# Fitting a minibinder to a Dyella peptidase A2 domain

A protein surface that mixes hydrocarbon, charged side chains and exposed backbone poses a chemical problem: a binder must cover the greasy parts without stranding polar groups away from water. The site on this target, a peptidase A2 domain-containing protein from Dyella, presented just such a mixture to a 66-residue helical minibinder.

Target sequence (possibly one domain of the protein): MDYTSAITELLSQHGFRRFTMSHTIAGHLRLVGHLDGRRADIVLDTGAASTVVDLSYCRSEGIAVRDTGKLGFGGVEGRTPHLYALDDVRLTLDGLPIRSDGICVIDLIHINQKLMSRGADPIHAILGADVLRHHQAVIDYATQALFLKEEPA

Starting binder: SDEDESIDERLKTLMAKLKDAFGYPPETFEQIENMSEEDKEELIEAAEADDPFGILNIMLRFLRSQ

This is the structural model for those sequences.
């Protein structure tokens, strides 16, 4: 019996959805999601405590964000950076709404410049450990799959 | 000692890396000065490794804890 097929079947029986990821030249696992119905290129980062969305992406797509009133970091010269947030569950993976501890919105322009200098495509979001924990995530490197439980904890 | 000066040089390198990775807001230095020594060392190590995701993750963890 192929154990990867057995894992997929078992997780499906327990209410998990399976999402195929791809490997980038920079070594990250990536997947496609949607933010307010707009395509978002997402990087999986198990080391990130918070899920993050790029402020420049939100601005360019007309996606409204809330100013948290807290000081942020990054951004462009001559502007005091703010830490922004998305108030509602607005990020989906293949129609599945993603539960986080609160999505942070900051400008990822400098990260994206670094990725592009290494030959990788820019990203719109970073899926962090908060989402992975809520959805009891399983990462299967053998098939490059992310399994998320549909009913978050 | 020479090791103390090396730590100061590592902090200067950190500031340059943060400017390169995230821009240079004046308030960033004040935020870094308030970090624990453990968090500063972790941030220096991420900067030395040229790891912009690591830098982001450490800074966000700190800012959200405020």
């Amino acid at each position: 019996m192929d154990y990867t097929s057995a894992i997929t079947e078992l997780l499906s029986q327990h209410g998990f959805r399976r999402f195929t990821m791809s490997h980038t030249i920079a070594g990250h696992l990536r997947l496609v999601g949607h933010l307010d119905g707009r395509r978002a290129d997402i990087v999986l980062d198990t080391g990130a405590a918070s899920t993050v969305v790029d402020l420049s992406y939100c601005r360019s797509e007309g996606i409204a964000v809330r100013d948290t009133g807290k000081l942020g970091f990054g951004g462009v010269e001559g502007r005091t950076p703010h830490l922004y947030a998305l108030d509602d569950v607005r990020l989906t993976l293949d129609g599945l709404p993603i539960r986080s501890d609160g999505i942070c919105v900051i400008d990822l322009i400098h990260i994206n410049q670094k990725l592009m200098s290494r030959g990788a495509d820019p990203i719109h979001a970073i899926l962090g450990a908060d989402v992975l924990r809520h959805h009891q995530a399983v990462i299967d490197y053998a098939t490059q799959a992310l399994f998320l439980k549909e009913e978050p904890a | 000692s020479d090791e103390d000066e090396s730590i100061d040089e590592r902090l200067k390198t950190l500031m340059a890396k943060l400017k390169d990775a995230f821009g240079y807001p004046p308030e960033t230095f004040e935020q870094i000065e308030n970090m624990s020594e453990e968090d500063k060392e972790e941030l220096i190590e991420a900067a030395e490794a040229d790891d912009p995701f690591g830098i982001l993750n450490i800074m966000l963890r700190f800012l959200r804890s405020q």

All structures and binding effects described here were computed by a prediction model, not measured in a laboratory. Each variant carried mutations in the binder and was compared with the parent sequence, the best design up to that point. The parent changed only where stated.

## 1. Positions 21, 53 and 57

With glycine in place of Ala21, histidine in place of Phe53 and aspartate in place of Asn57, the predicted effect was negative. Phe53, in the binder's fourth helix, had filled a pocket formed by target His28, Val43, Ile111, Leu115, Ile123 and Ile126; histidine reached only His28 and Ile111. Asp57 lost asparagine's hydrogen bond to target Asp45 and may have repelled it.

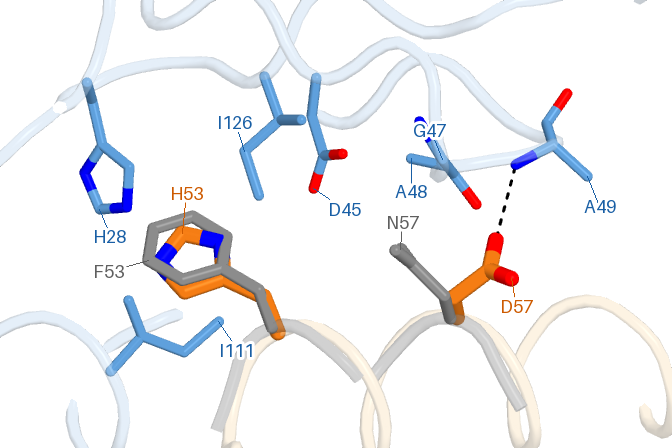
His53 and Asp57 with target His28, Asp45 and Ile111, showing old side chains in gray, new ones in orange and target residues in blue. Each close-up shows one of several predicted models, with close polar atoms joined by dashes; the text counts only contacts that most of the models share.

## 2. Positions 52, 57 and 64

Glutamate in place of Pro52, glycine in place of Asn57 and proline in place of Arg64 had a negative predicted effect. Glu52 gained a salt bridge to target Arg118, but hydrogen bonds to target Asp45 and Ser50 vanished. Glycine and proline may also have destabilized the fourth helix.

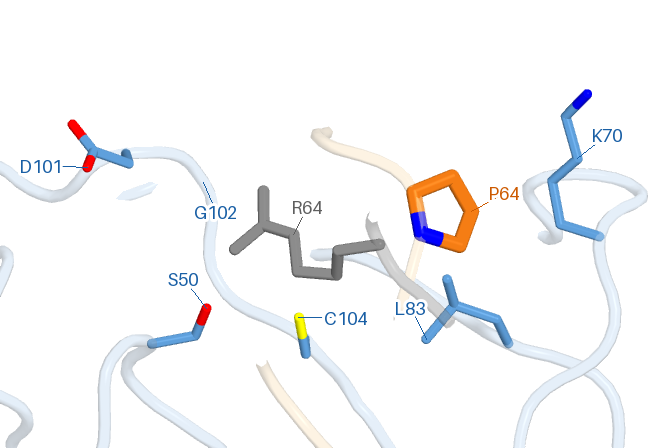
Proline in place of Arg64, with target Ser50, Lys70 and Leu83.

## 3. Positions 22 and 24

This variant put tyrosine in place of Phe22 and valine in place of Tyr24, and the predicted effect was positive. At the end of the first helix, the ring at 22 moved from target Phe73 to Lys114. Loop residue Val24 covered Phe73, whereas Tyr24 had made no lasting contact. The pair apparently shared the surface better, and both entered the parent sequence.

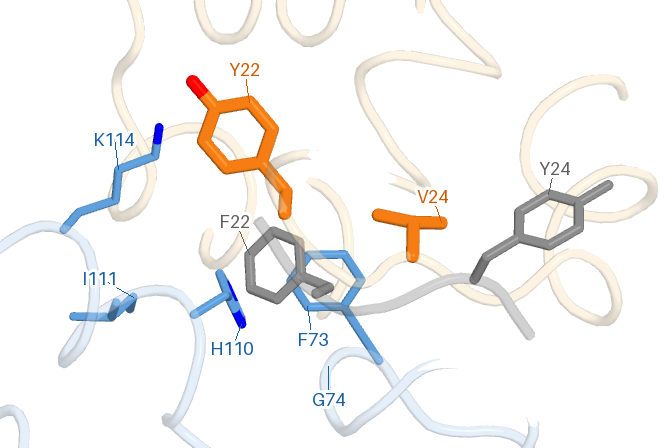
Tyr22 and Val24 with target Phe73, Ile111 and Lys114.

## 4. Position 56

The predicted effect of tryptophan in place of Leu56 was negative. Leucine had nestled among target Phe73, Ile106 and Ile111. Tryptophan lost Ile106, and binder neighbors Ile55 and Leu60 also lost contacts, suggesting that the ring was too bulky.

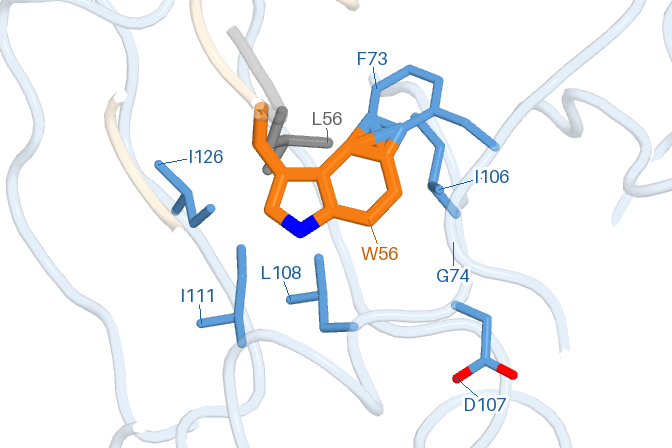
Tryptophan in place of Leu56, with target Phe73, Ile106 and Ile111.

## 5. Positions 23 and 53

Serine in place of Gly23, with asparagine in place of Phe53, had a strongly negative predicted effect. The model could no longer place the binder reliably. A small amide probably suited the hydrophobic pocket poorly, although the loop mutation may have contributed.

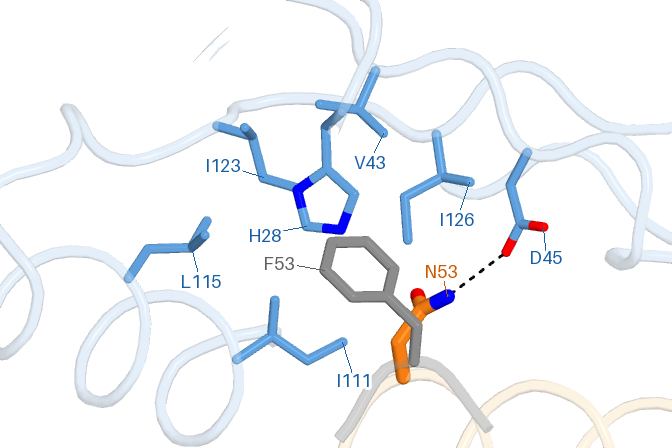
Asparagine in place of Phe53, with target Val43, Leu115 and Ile126.

## 6. Positions 16, 28 and 57

Aspartate in place of Ala16, leucine in place of Thr28 and alanine in place of Asn57 gave a neutral predicted effect. Position 16 stayed clear of the target, and Leu28 lay against target Leu71, as threonine had. Ala57 surrendered hydrogen bonds to target Asp45 and Gly47, so a loss might have masked a gain.

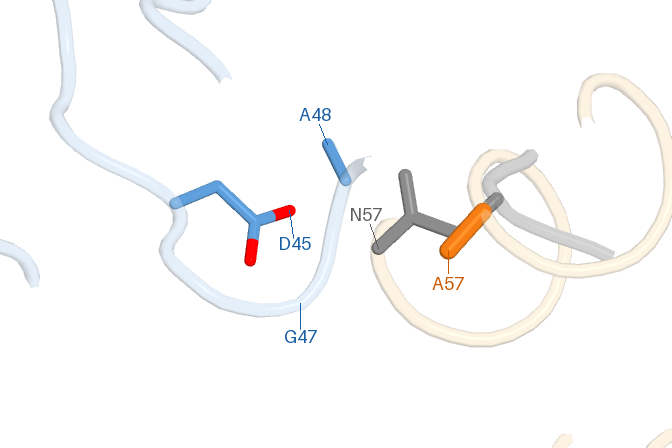
Alanine in place of Asn57, with target Asp45, Gly47 and Ala48.

## 7. Position 28

On its own, leucine in place of Thr28 had a positive predicted effect. This second-helix position still met target Leu71, but now with a purely hydrocarbon side chain, plausibly a better match. The previous variant's other mutations had apparently cancelled the benefit. Leu28 joined the parent sequence.

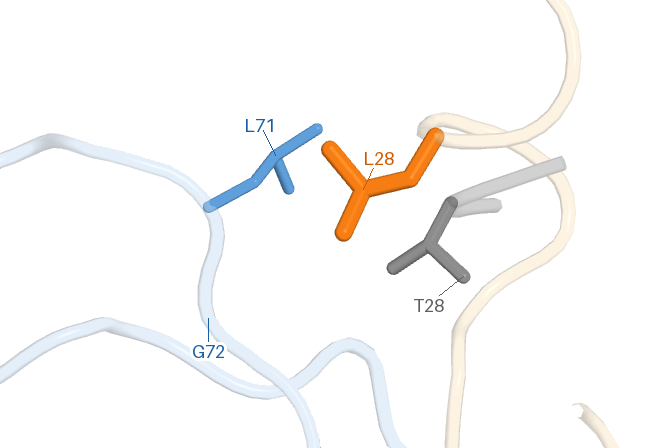
Leucine in place of Thr28, with target Leu71 and Gly72.

## 8. Positions 25, 52 and 56

The predicted effect was neutral for leucine in place of Pro25, alanine in place of Pro52 and glutamine in place of Leu56. Leu25 kept target Pro81 but lost Phe73, and Ala52 only grazed target Ile111 and Lys114. Gln56 retained leucine's partners, hinting that fit mattered more there than strict hydrophobicity.

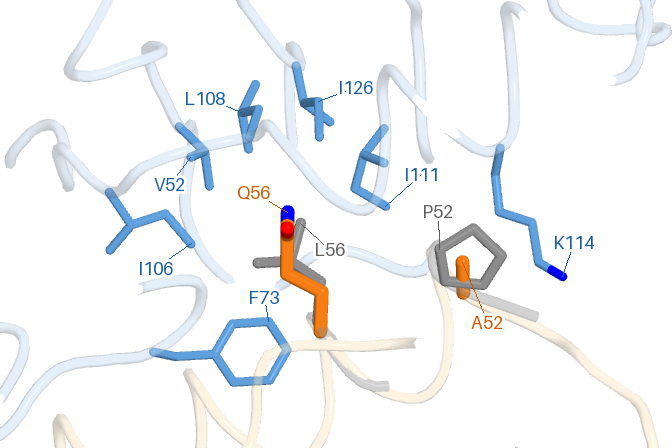
Gln56 and Ala52 with target Phe73, Ile111 and Lys114.

## 9. Positions 28, 52 and 53

Aspartate in place of Leu28, tryptophan in place of Pro52 and valine in place of Phe53 produced a strongly negative predicted effect. No dependable binding arrangement emerged. Valine was probably too short for the pocket, but the charge facing target Leu71 and the bulk at 52 were also suspects.

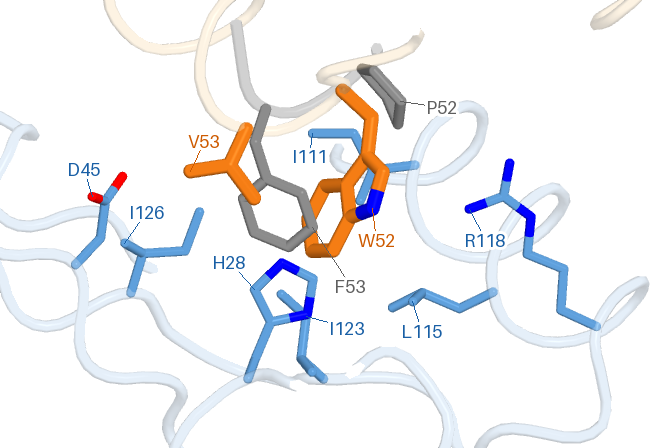
Val53 and Trp52 with target Ile111, Leu115 and Arg118.

## 10. Positions 21, 50 and 57

For tryptophan in place of Ala21, glycine in place of Asp50 and tryptophan in place of Asn57, the predicted effect was negative. Each position lost a hydrogen bond, to target His110, Arg118 and Asp45 respectively. Phe53 also slipped off target Val43, so the cause could not be pinned to one mutation.

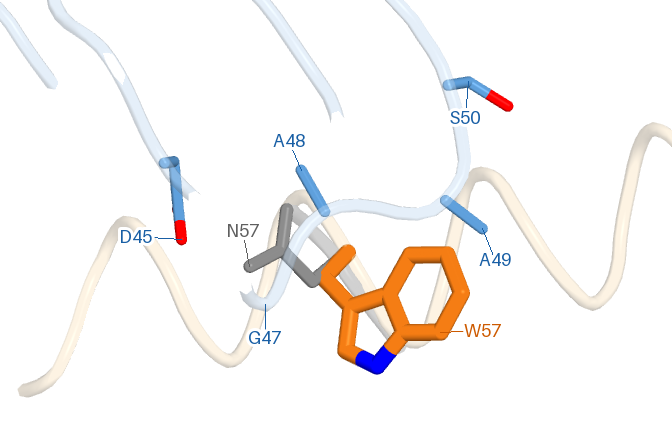
Tryptophan in place of Asn57, with target Asp45 and Ala48.

## 11. Position 28

Glutamate in place of Leu28 was negative in its predicted effect. It left target Leu71 for Phe73 and Pro81, hydrogen-bonding to the Phe73 backbone, while binder Gly23 lost its backbone bond to target Gly74. The new bond probably could not repay the cost of putting a charge among nonpolar groups.

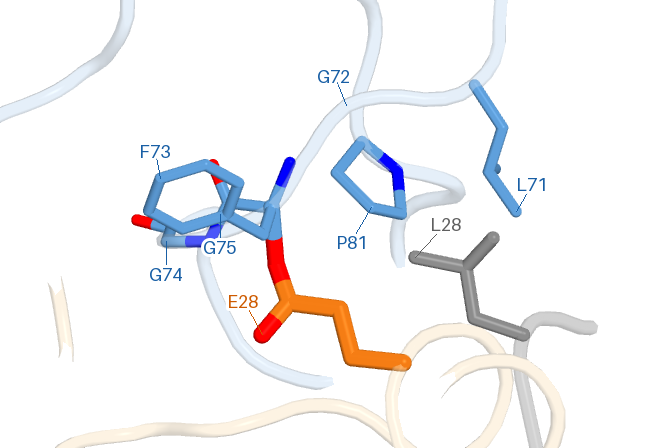
Glutamate in place of Leu28, with target Leu71, Phe73 and Pro81.

## 12. Positions 21 and 66

Arginine in place of Ala21 and asparagine in place of Gln66 were together predicted to be neutral. Position 21 held target His110 through its backbone, which arginine preserved. The terminal residue had scarcely reached the target and had little to lose.

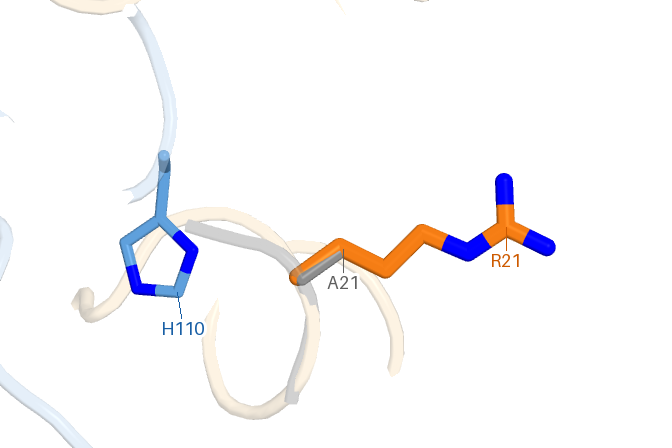
Arginine in place of Ala21, with target His110.

## 13. Positions 21 and 56

With glycine in place of Ala21 and isoleucine in place of Leu56, the predicted effect was negligible. Gly21 lost the bond to target His110, and Ile56 kept target Phe73 and Ile111 but not Ile106. New packing by binder Val24 and Leu60 may have compensated.

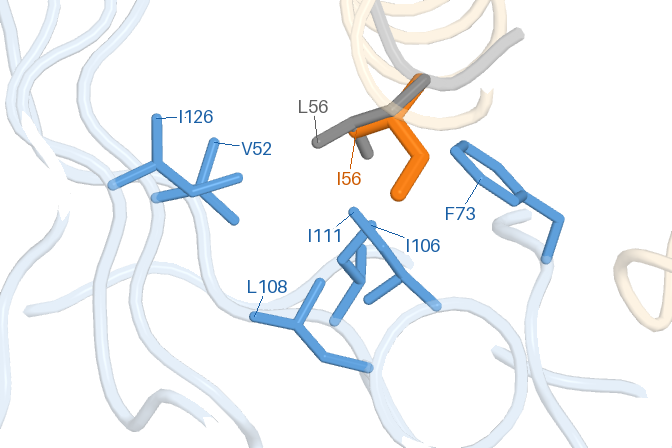
Isoleucine in place of Leu56, with target Phe73, Ile106 and Ile111.

## 14. Positions 21, 63 and 64

Glutamate in place of Ala21, alanine in place of Leu63 and lysine in place of Arg64 had a neutral predicted effect. Glu21 added a salt bridge to target Lys114. Lys64 kept the hydrogen bond to target Ser50, trading one to Asp101 for one to Lys70. The shorter Ala63 still touched target Phe73 but lost Gly72.

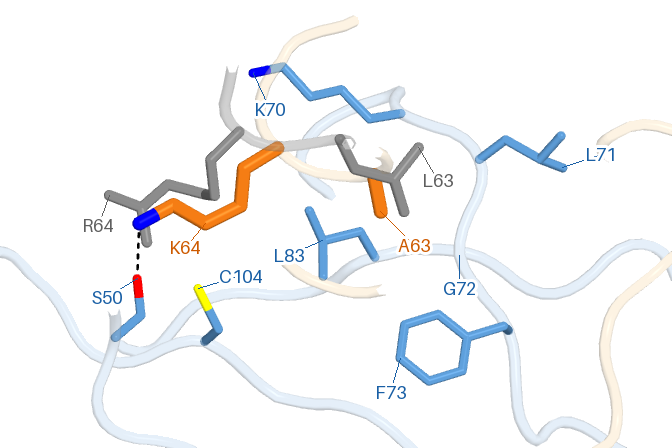
Lys64 and Ala63 with target Ser50, Lys70, Gly72 and Phe73.

## 15. Positions 21, 60 and 64

Glutamate in place of Ala21 and lysine in place of Arg64 returned, now with threonine in place of Leu60; the predicted effect was positive. The salt bridge to target Lys114 formed again. Thr60 kept target Cys104 and exchanged Phe73 for Ile106, while binder Val24 regained Phe73. The advantage over the previous variant could have come from adding Thr60, keeping Leu63, or both. All three mutations entered the parent sequence.

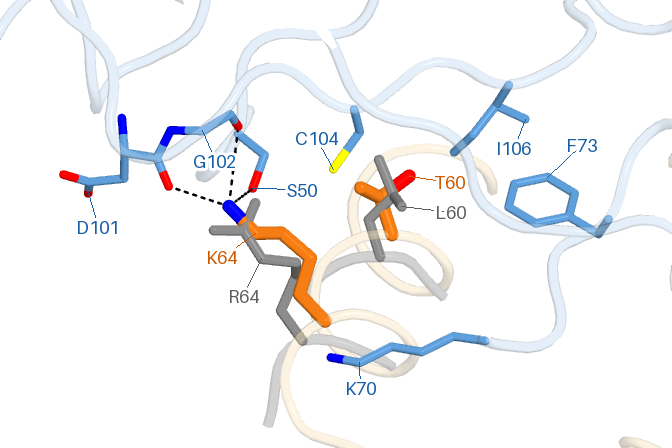
Lys64 and Thr60 with target Ser50, Cys104 and Ile106.

## 16. Position 42

Arginine in place of Glu42 was predicted to have no appreciable effect. Neither side chain made steady contact with the target from the third helix, which probably explained why reversing the charge mattered so little.

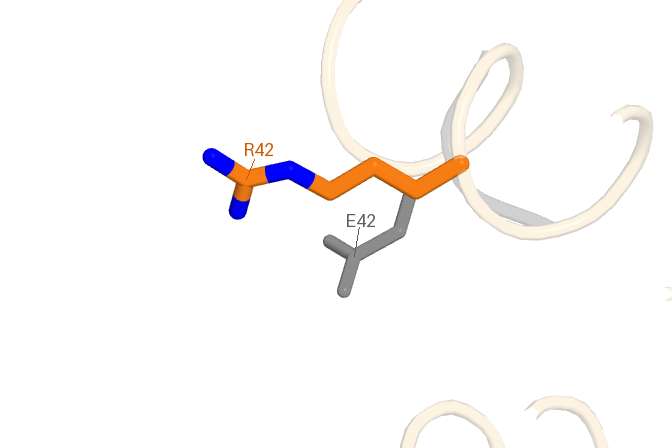
Arginine in place of Glu42, with no target residue close enough to draw.

## 17. Position 22

The predicted effect of arginine in place of Tyr22 was strongly negative. Tyrosine had rested on target Ile111 and Lys114 and bonded through its backbone to target Gly74; arginine merely brushed His110. Binder Glu21 and Val24 lost their holds too. Removing the ring and adding positive charge near Lys114 probably dislodged this whole segment.

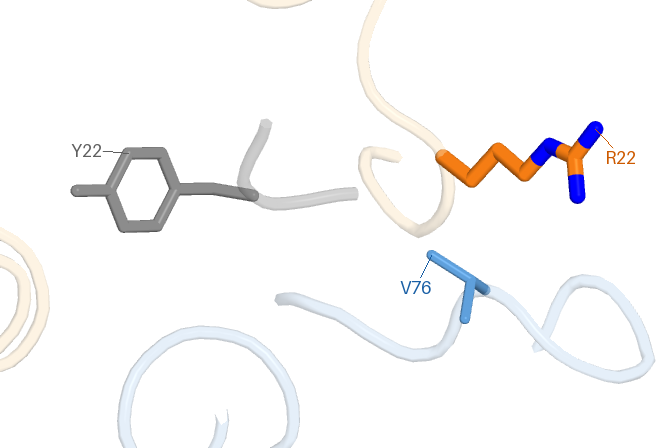
Arginine in place of Tyr22, with target Val76 and the old binder laid onto the new pose.

## 18. Positions 23, 25 and 28

Threonine in place of Gly23, methionine in place of Pro25 and glutamine in place of Leu28 had a strongly negative predicted effect. Thr23 added hydrogen bonds to target Gly75 and His110, and Gln28 added one to Gly72, yet binder positions 24 and 25 both left target Phe73. The contacts did not readily explain so large a drop; the loop may have needed glycine's conformational freedom.

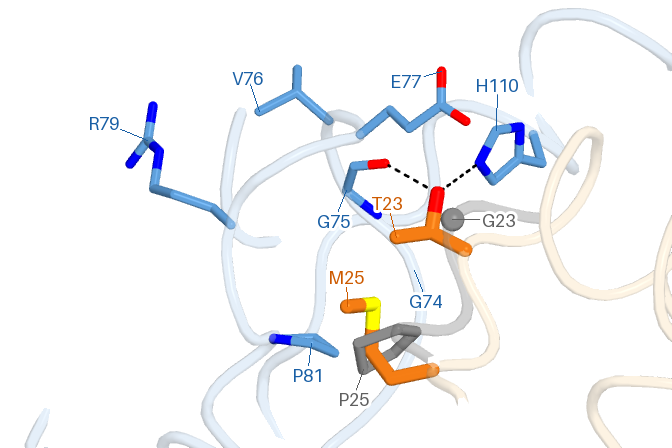
Thr23 and Met25 with target Gly74, Gly75, Pro81 and His110.

## 19. Position 25

Glutamate in place of Pro25 had a neutral predicted effect. It left target Phe73 and Pro81 for Glu77, Gly78 and Thr80, hydrogen-bonding to the Gly78 backbone. The exchange appeared to be an even one.

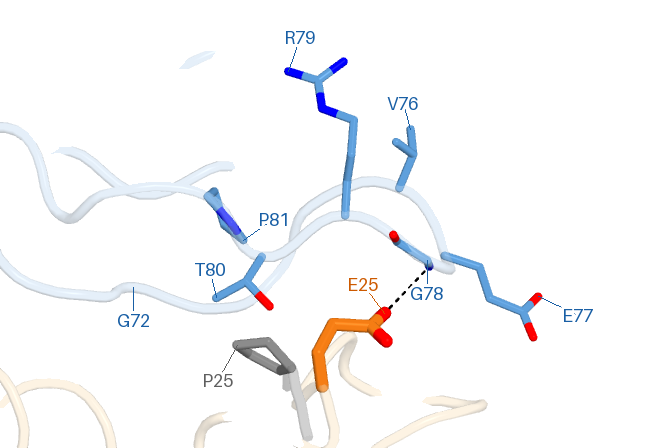
Glutamate in place of Pro25, with target Glu77, Gly78 and Thr80.

## What the predictions favor

Variant 15 was the best overall, carrying Glu21, Tyr22, Val24, Leu28, Thr60 and Lys64. Its interface was modelled with confidence, and its predicted binding was far better than that of the starting design.

Final binder: SDEDESIDERLKTLMAKLKDEYGVPPELFEQIENMSEEDKEELIEAAEADDPFGILNIMTRFLKSQ

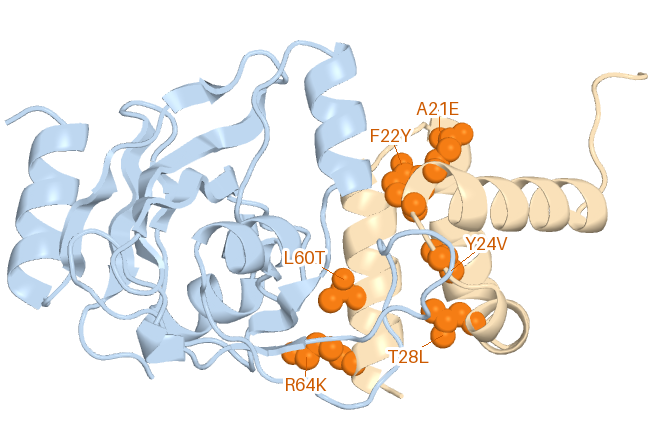
The final complex, with the target pale blue, the binder pale orange and side chains that differ from the start as orange spheres.

The predictions favored an aromatic ring at binder position 22, against target Ile111 and Lys114, and leucine at 28, against target Leu71. They also supported keeping Phe53 in the hydrophobic pocket, although it was never mutated alone. Binder Val24, Pro25, Leu56, Met59 and Leu63 surrounded target Phe73, with medium-sized side chains suiting position 56 and the compact Thr60 fitting beside target Cys104 and Ile106.

Around this core, the favored design set acidic Glu21 and Asp50 against the target's basic Lys114 and Arg118, and hydrogen-bond donors Asn57 and Lys64 against target Asp45 and Ser50. Binder positions 21, 25 and 42 tolerated varied chemistry.

The predictions argued most clearly against arginine at 22, an acid at 28 and tryptophan at 56. On evidence from combined mutations only, they also discouraged replacing Gly23, Phe53 or Asn57, and gaining polar contacts at the expense of hydrophobic packing.